User: What is the starting design, and how does it sit on its target?

The target, an SRPBCC family protein from Enterobacterales: MESTVASLVIQRDIEEVWAIIEKFHALSTWHPAVVSSEFEEGYTEDVVGAVRRVILGSGACGTEKLIRKDSEAYVLTYSFETAPLPVENYLSTIQLLPTRNPGNTHVVWSASFDCKPDLCSEMRRVLENDVYLAGIKALQTATV

The starting binder, a nanobody (VHH): EVQLVESGGGLVQAGGSLRLSCVASGINIAGGFLAWYRQPPGNERDWVATIWGTSTGYADSVKGRFTVSRDNAKNTLYLQMNSLEPEDTATYYCWDHKGDIWGQGTLVTVSS

Modelled complex:
């Protein structure tokens, strides 16, 4: 089992950041790698158990299931139903934490997963840089 | 039917160059996670390079010498291999994650 994490303090109020990420289905409105995200057929609300279908700018696609959404703890956890890259048992969490400056947010985006041993370093690199850091940076200026 | 076909292998002197091709049919590789692997004689298959969107990654042993690329119009994955060494001798395979499918391989032999 592998684990990875990226984090950054962004200059944005925690409630604004949460208002963006809690809309699980709407990933494409803020994440620069995502061209399309929508509820998978049969889902209409951003609640635990909901599935989003995601299409990346590369054309890669997958489906992701909402596992936990805690508006008091500012935690959103999701898994892959159909993975867009070669990882298995993927479980990922975005957690928002306050900072000493109330206008800032510490965003922590982490995951655990399995991979072919020779691809694990590459999977960590892709997730950390192309998914997590890219997304966290975009939250600073994303529209609510 | 999804199929990957590698070509471009052959015998080359150390220090030389080769370009491998992997032509895909039955699947559009434009959005896929694709990889090159190689299997040296008598050894296990080793990861060489990956491409996912515009993101590329390389094994340490080939960094700076090999370049992976993709031509979406031709539905083809390439591996440009420069400054070849005898240790690069292997059968080279392309792999597509979405289809979980391998090509048949193309042999590269690097003579000293």
């Amino acid at each position: 089992m592998e684990s990875t994490v990226a984090s950054l303090v962004i200059q944005r109020d925690i409630e604004e950041v949460w208002a963006i990420i809690e809309k699980f289905h709407a990933l494409s409105t803020w994440h620069p790698a995502v061209v399309s995200s929508e509820f998978e057929e049969g889902y209409t609300e951003d609640v635990v158990g909901a599935v989003r279908r995601v299409i990346l700018g590369s054309g890669a696609c997958g489906t992701e299931k909402l596992i936990r959404k805690d508006s008091e703890a500012y935690v959103l956890t999701y898994s892959f139903e159909t993975a867009p890259l070669p990882v298995e048992n993927y479980l990922s969490t975005i957690q928002l934490l306050p900072t000493r400056n109330p206008g800032n947010t510490h965003v922590v985006w982490s995951a655990s997963f399995d991979c072919k041993p020779d691809l694990c370093s590459e999977m960590r690199r892709v997730l950390e840089n192309d998914v997590y850091l890219a997304g966290i940076k975009a939250l600073q200026t994303a529209t609510v | 039917e999804v199929q990957l076909v590698e070509s471009g292998g052959g015998l080359v002197q150390a220090g030389g160059s080769l370009r491998l091709s992997c032509v895909a049919s039955g699947i559009n590789i434009a959005g896929g996670f694709l990889a090159w692997y190689r299997q040296p004689p008598g050894n296990e298959r080793d990861w060489v390079a990956t491409i996912w969107g515009t993101s590329t990654g390389y094994a340490d042993s080939v960094k700076g010498r090999f370049t992976v690329s993709r031509d979406n119009a031709k539905n083809t994955l390439y591996l440009q291999m420069n400054s070849l060494e005898p240790e690069d001798t292997a059968t080279y395979y392309c792999w597509d994650h979405k289809g979980d499918i391998w090509g048949q391989g193309t042999l590269v032999t690097v003579s000293s």

Model: All structures and binding effects discussed here are predicted by computation, not measured. Numbering runs sequentially along each chain, without an antibody scheme.

The nanobody's Phe33 in CDR1 and Trp95 and His97 in CDR3 gather around Pro86 in a target loop, while its Gly31 forms a backbone hydrogen bond with Ser58 in another. Framework residues Tyr37 and Trp47, together with Thr50, Trp52, Ser55 and Thr56 in CDR2, lie along the target's helical stretch from Asp118 to Asp130.

User: What does p.His97Tyr do in CDR3?

Model: Predicted binding is stronger, so this becomes the baseline, the design that further mutations build on. Like histidine, tyrosine packs against the target's Leu85 and Pro86 and hydrogen-bonds to the Leu85 backbone. The binder's Trp52 also gains a hydrogen bond to the backbone of target Pro84. The larger ring may seat the nanobody better on this proline-rich loop.

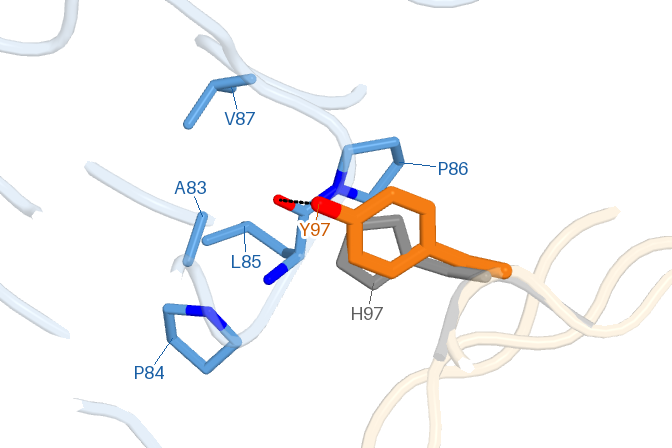
The site of p.His97Tyr beside target Ala83 to Val87, with the old side chain gray, the new one orange and target residues blue. Throughout, dashed lines are the polar contacts of just the one model drawn; some don't hold up in repeat predictions, and the text doesn't count them.

User: How does p.Ser55Tyr fare in CDR2?

Model: It scores far below the baseline and is dropped. Serine hydrogen-bonds to the target's Arg125 and Asp130, whereas the tyrosine variant has no reliable placement. A bulky ring probably cannot fit where a small hydroxyl group does.

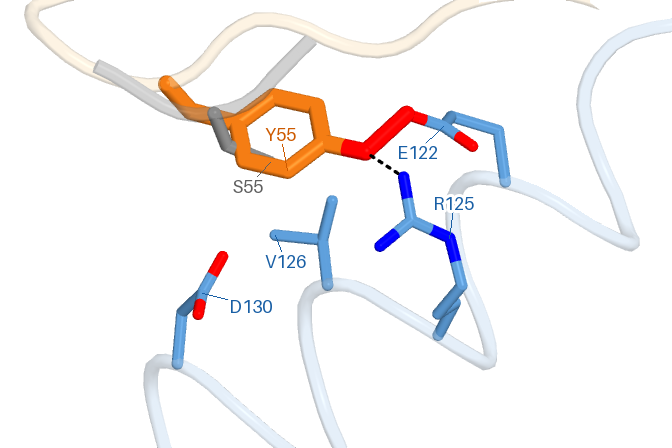
A close-up of p.Ser55Tyr with target Glu122, Arg125, Val126 and Asp130.

User: And p.Thr50Phe, also in CDR2?

Model: Predicted affinity rises sharply, and Phe50 joins Tyr97 in the baseline. By this stage threonine only grazes the target's Leu119 and Glu122. Phenylalanine rests on Glu122, Met123 and Val126, apparently filling a largely nonpolar gap against the helix.

Elsewhere, the binder's Phe33 picks up target Leu85 and its Tyr97 picks up Pro84, although its Ser55 loses the hydrogen bond to Arg125.

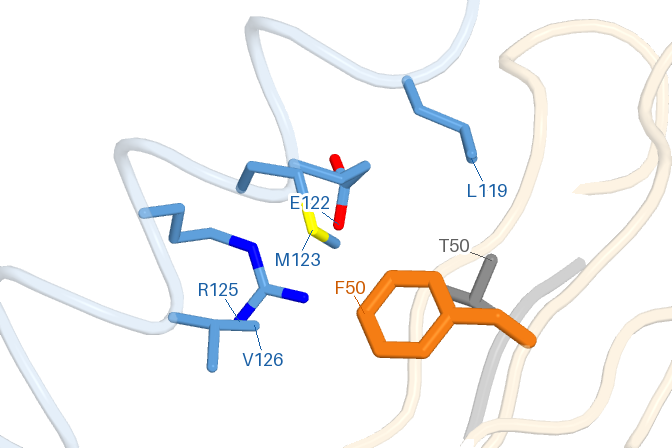
The mutation p.Thr50Phe alongside target Leu119, Glu122, Met123, Arg125 and Val126.

User: What happens with p.Phe33His in CDR1?

Model: The design is much less likely to bind, by the model, so Phe33 stays. It lies against the target's Leu85, Pro86 and Met123, bridging loop and helix. With histidine, the pose is uncertain. That hydrophobic patch plausibly offers a smaller, polar ring little in return for being buried.

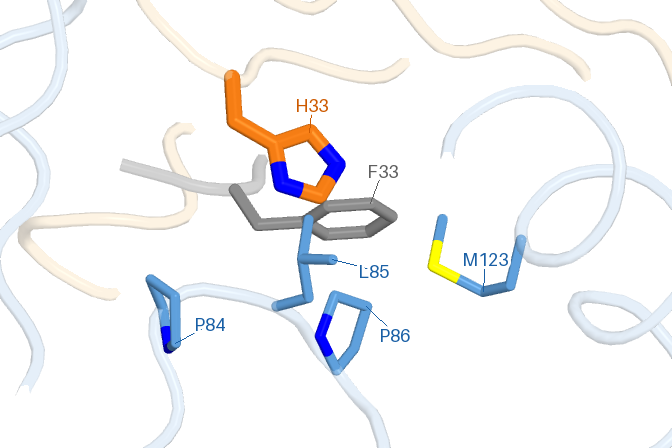
A view of p.Phe33His with target Pro84, Leu85, Pro86 and Met123.

User: What about p.Trp95Thr in CDR3?

Model: Predicted binding is far weaker, and tryptophan is retained. In the current baseline it leans on the target's Lys116, while the threonine variant cannot be positioned with confidence. That contact alone hardly explains so large a loss; the broad ring may also support neighboring binder side chains.

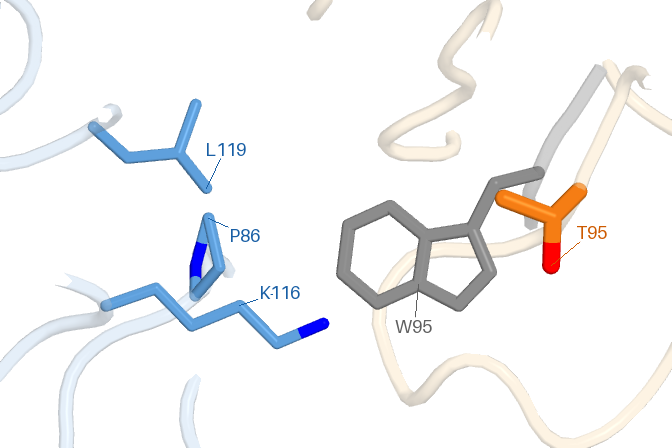
The site of p.Trp95Thr, with target Pro86, Lys116 and Leu119.

User: Where does p.Tyr97Leu leave the design?

Model: Far below the baseline in score, so Tyr97 remains. Leucine still touches the target's Leu85 and Pro86, but gives up Pro84 and the hydrogen bond to the Leu85 backbone. A new contact between the binder's Trp52 and target Val131 does not compensate. Hydrophobicity alone seems insufficient here.

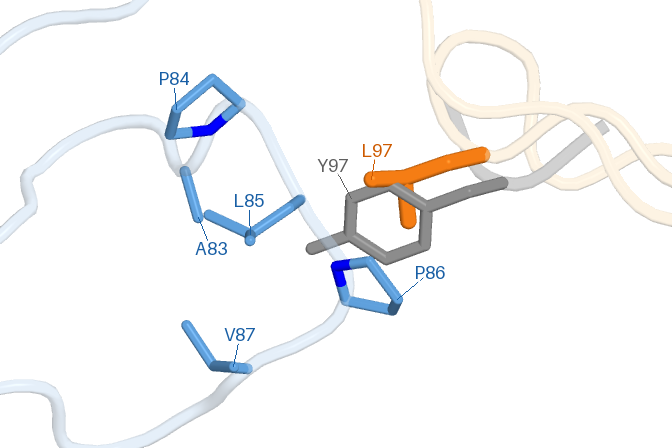
A close-up of p.Tyr97Leu against the target loop from Ala83 to Val87.

User: And p.Tyr97Phe?

Model: Predicted affinity is essentially unchanged, and the baseline keeps tyrosine. Phenylalanine lacks the hydrogen bond, but covers the target's Pro84, Leu85 and Pro86 and adds Ala83. Taken with leucine, this suggests that the flat aromatic ring matters more than the hydroxyl. Such rings commonly stack well on prolines.

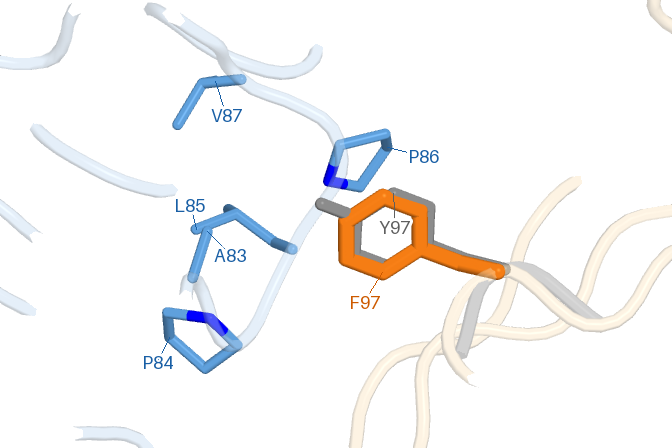
The mutation p.Tyr97Phe next to target Ala83, Pro84, Leu85, Pro86 and Val87.

User: What is the effect of p.Ala30Gly in CDR1?

Model: Predicted binding is weaker, so the mutation is set aside. Alanine brushes the target's Ser58 and Gly59, and glycine brushes only Ser58. The binder's Trp52 also trades target Ala60 for Val131. These small shifts give no clear explanation, though glycine may make CDR1 too flexible.

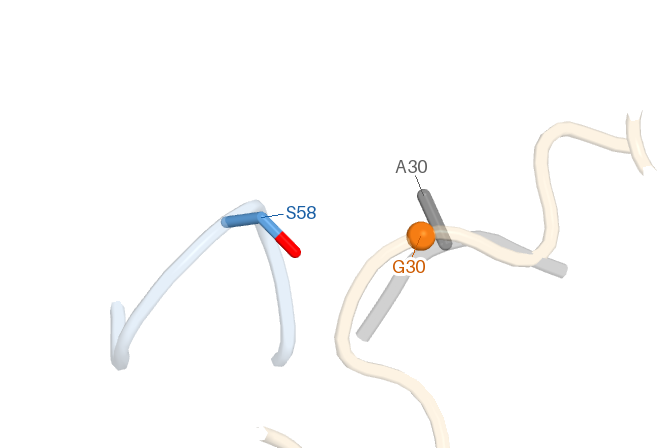
A view of p.Ala30Gly near target Ser58.

User: How does p.Tyr97Lys compare with the baseline?

Model: It scores far lower and is not kept. Tyrosine's packing along the target's Pro84 to Pro86 gives way to a complex with no dependable pose. A flexible, charged chain is presumably a poor substitute for a ring on this nonpolar surface.

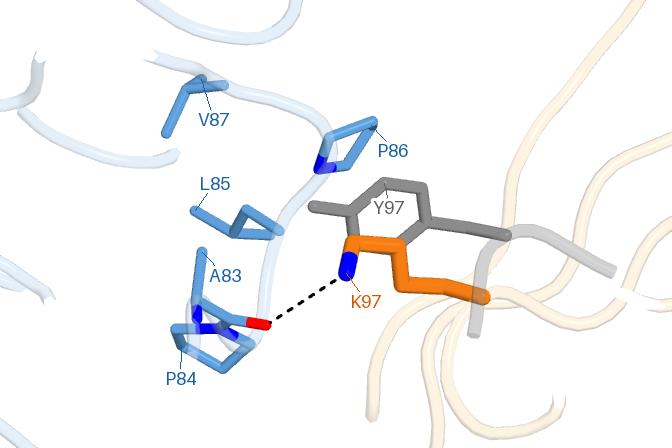
The site of p.Tyr97Lys, with target residues Ala83 through Val87.

User: What comes of p.Phe50Gly?

Model: Predicted affinity falls steeply, so Phe50 stays. Glycine removes the side chain that covers the target's Glu122, Met123 and Val126, and the docking becomes uncertain. Both threonine and glycine trail phenylalanine, supporting the idea that this space needs filling.

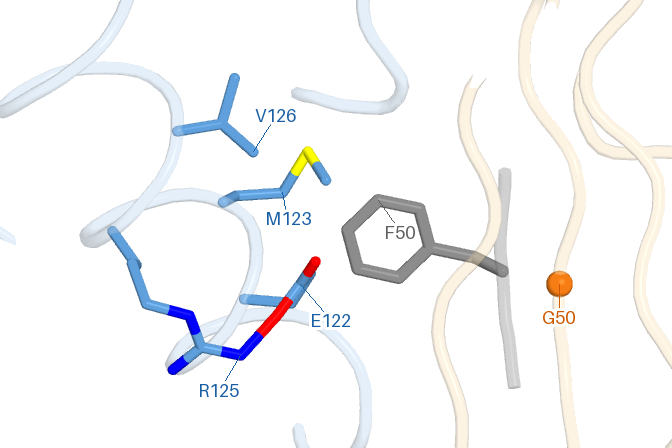
A close-up of p.Phe50Gly with target Glu122, Met123, Arg125 and Val126.

User: And p.Gly57Asn in the nanobody's CDR2?

Model: By the model, this variant is far less likely to bind, and glycine is retained. It makes only glancing contact with the target's Glu122 and Arg125, yet asparagine leaves no convincing pose. There may be no room for a side chain, or CDR2 may need a backbone shape that glycine adopts more easily.

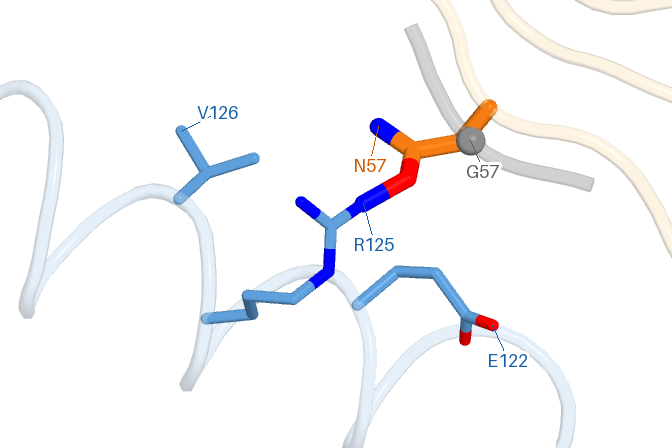
The mutation p.Gly57Asn beside target Glu122, Arg125 and Val126.

User: What does p.Gly31Ser do in CDR1?

Model: It scores below the baseline, which keeps Gly31. Glycine's backbone hydrogen-bonds to the backbone of target Ser58. Serine packs against target Gly59 instead, and the binder's Tyr97 loses touch with Pro84. Even a small side chain seems to disturb the close approach of the two backbones.

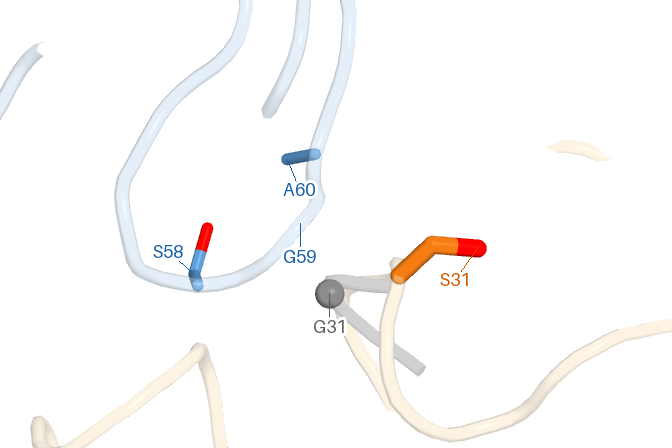
A view of p.Gly31Ser with target Ser58, Gly59 and Ala60.

User: How about p.Ser55Trp?

Model: Predicted binding is much weaker, so serine stays. In this baseline it touches the target's Val126 and hydrogen-bonds to Asp130. Tryptophan spreads over the target's Ala33, Leu56, Val126, Asp130 and Val131, but loses that bond. As with tyrosine, the site appears to prefer a small polar group, and wider contact is no guarantee of a better fit.

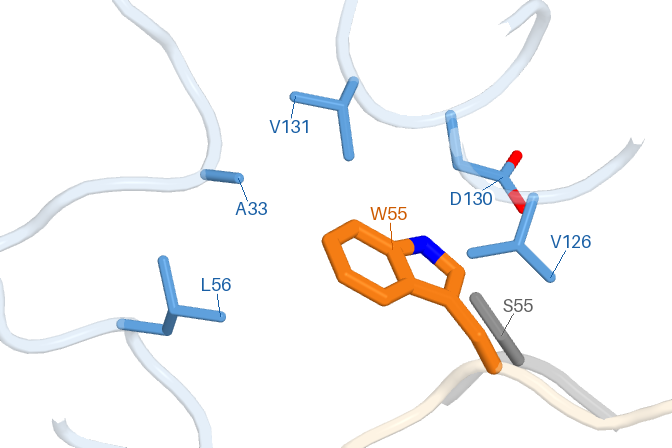
The site of p.Ser55Trp among target Ala33, Leu56, Val126, Asp130 and Val131.

User: What happens with p.Ala30Arg?

Model: Predicted affinity rises, and Arg30 enters the baseline alongside Phe50 and Tyr97. Where alanine only skims the target's Ser58 and Gly59, arginine hydrogen-bonds to the backbone of target Gly57. Its long, polar side chain probably supplies an anchor that neither alanine nor glycine can offer.

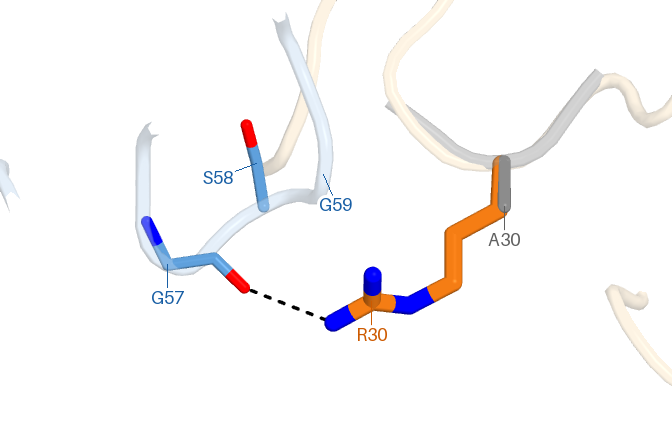
A close-up of p.Ala30Arg with target Gly57, Ser58 and Gly59.

User: And p.Thr56Asp in the nanobody's CDR2?

Model: It scores about level with the baseline, so threonine is left in place. Both residues hydrogen-bond to the target's Arg125 through their own backbone, which probably explains the tolerance. The added negative charge brings no evident benefit.

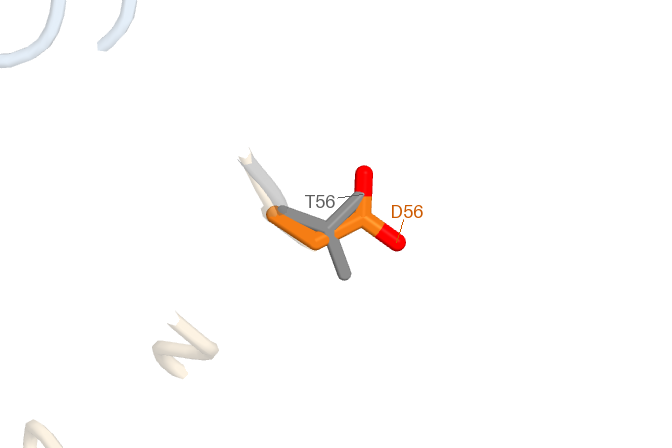
The mutation p.Thr56Asp, with no target residue near enough to be drawn.

User: What is the result of p.Tyr97Val?

Model: Predicted binding is far weaker, and Tyr97 is kept. Valine reaches only the target's Pro86, losing Pro84, Leu85 and the hydrogen bond. The binder's Phe33 also loses Leu85, and a new hydrogen bond from its Tyr37 to target Asp118 does not make up the difference. A short, branched side chain seems unable to cover the loop.

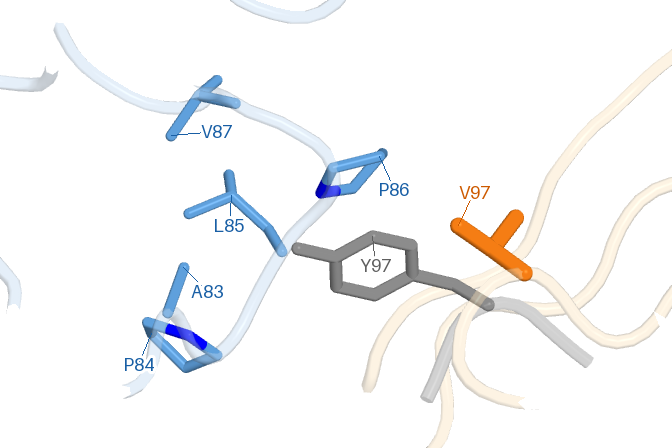
A view of p.Tyr97Val beside the target's Ala83 to Val87 loop.

User: Which design is best overall, and what does this target want from a binder?

Model: The best carries p.Ala30Arg/p.Thr50Phe/p.His97Tyr. Its predicted binding is far stronger than the starting design's, and its interface is modelled with confidence.

Its sequence is: EVQLVESGGGLVQAGGSLRLSCVASGINIRGGFLAWYRQPPGNERDWVAFIWGTSTGYADSVKGRFTVSRDNAKNTLYLQMNSLEPEDTATYYCWDYKGDIWGQGTLVTVSS

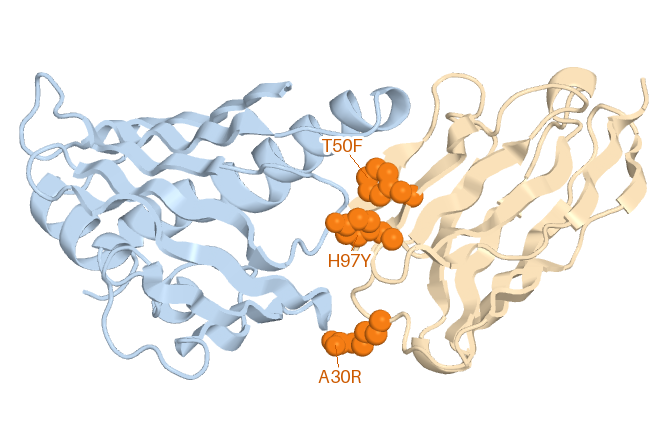
The whole final complex, with the target pale blue, the binder pale orange and the side chains that differ from the start as orange spheres.

The predictions favor an aromatic core. The binder's Phe50 covers target Glu122, Met123 and Val126, its Phe33 bridges Met123 and the Leu85–Pro86 loop, and tyrosine or phenylalanine at its position 97 lies along Pro84 to Pro86. Binder Trp95 is worth keeping, though its role is less clear. Trp47 and Trp52 also pack extensively, but no step tests them.

Around that core, the predictions favor polar anchors and small residues: binder Arg30 reaching the target's Gly57 backbone, binder Ser55 bonding to Asp130, and glycines at binder positions 31 and 57. Binder position 56 makes its bond through the backbone and accepts threonine or aspartate.

On the binder, they argue against aliphatic residues or lysine at 97, histidine at 33, small residues at 50 or 95, glycine at 30, bulky rings at 55, and adding side chains at 31 or 57.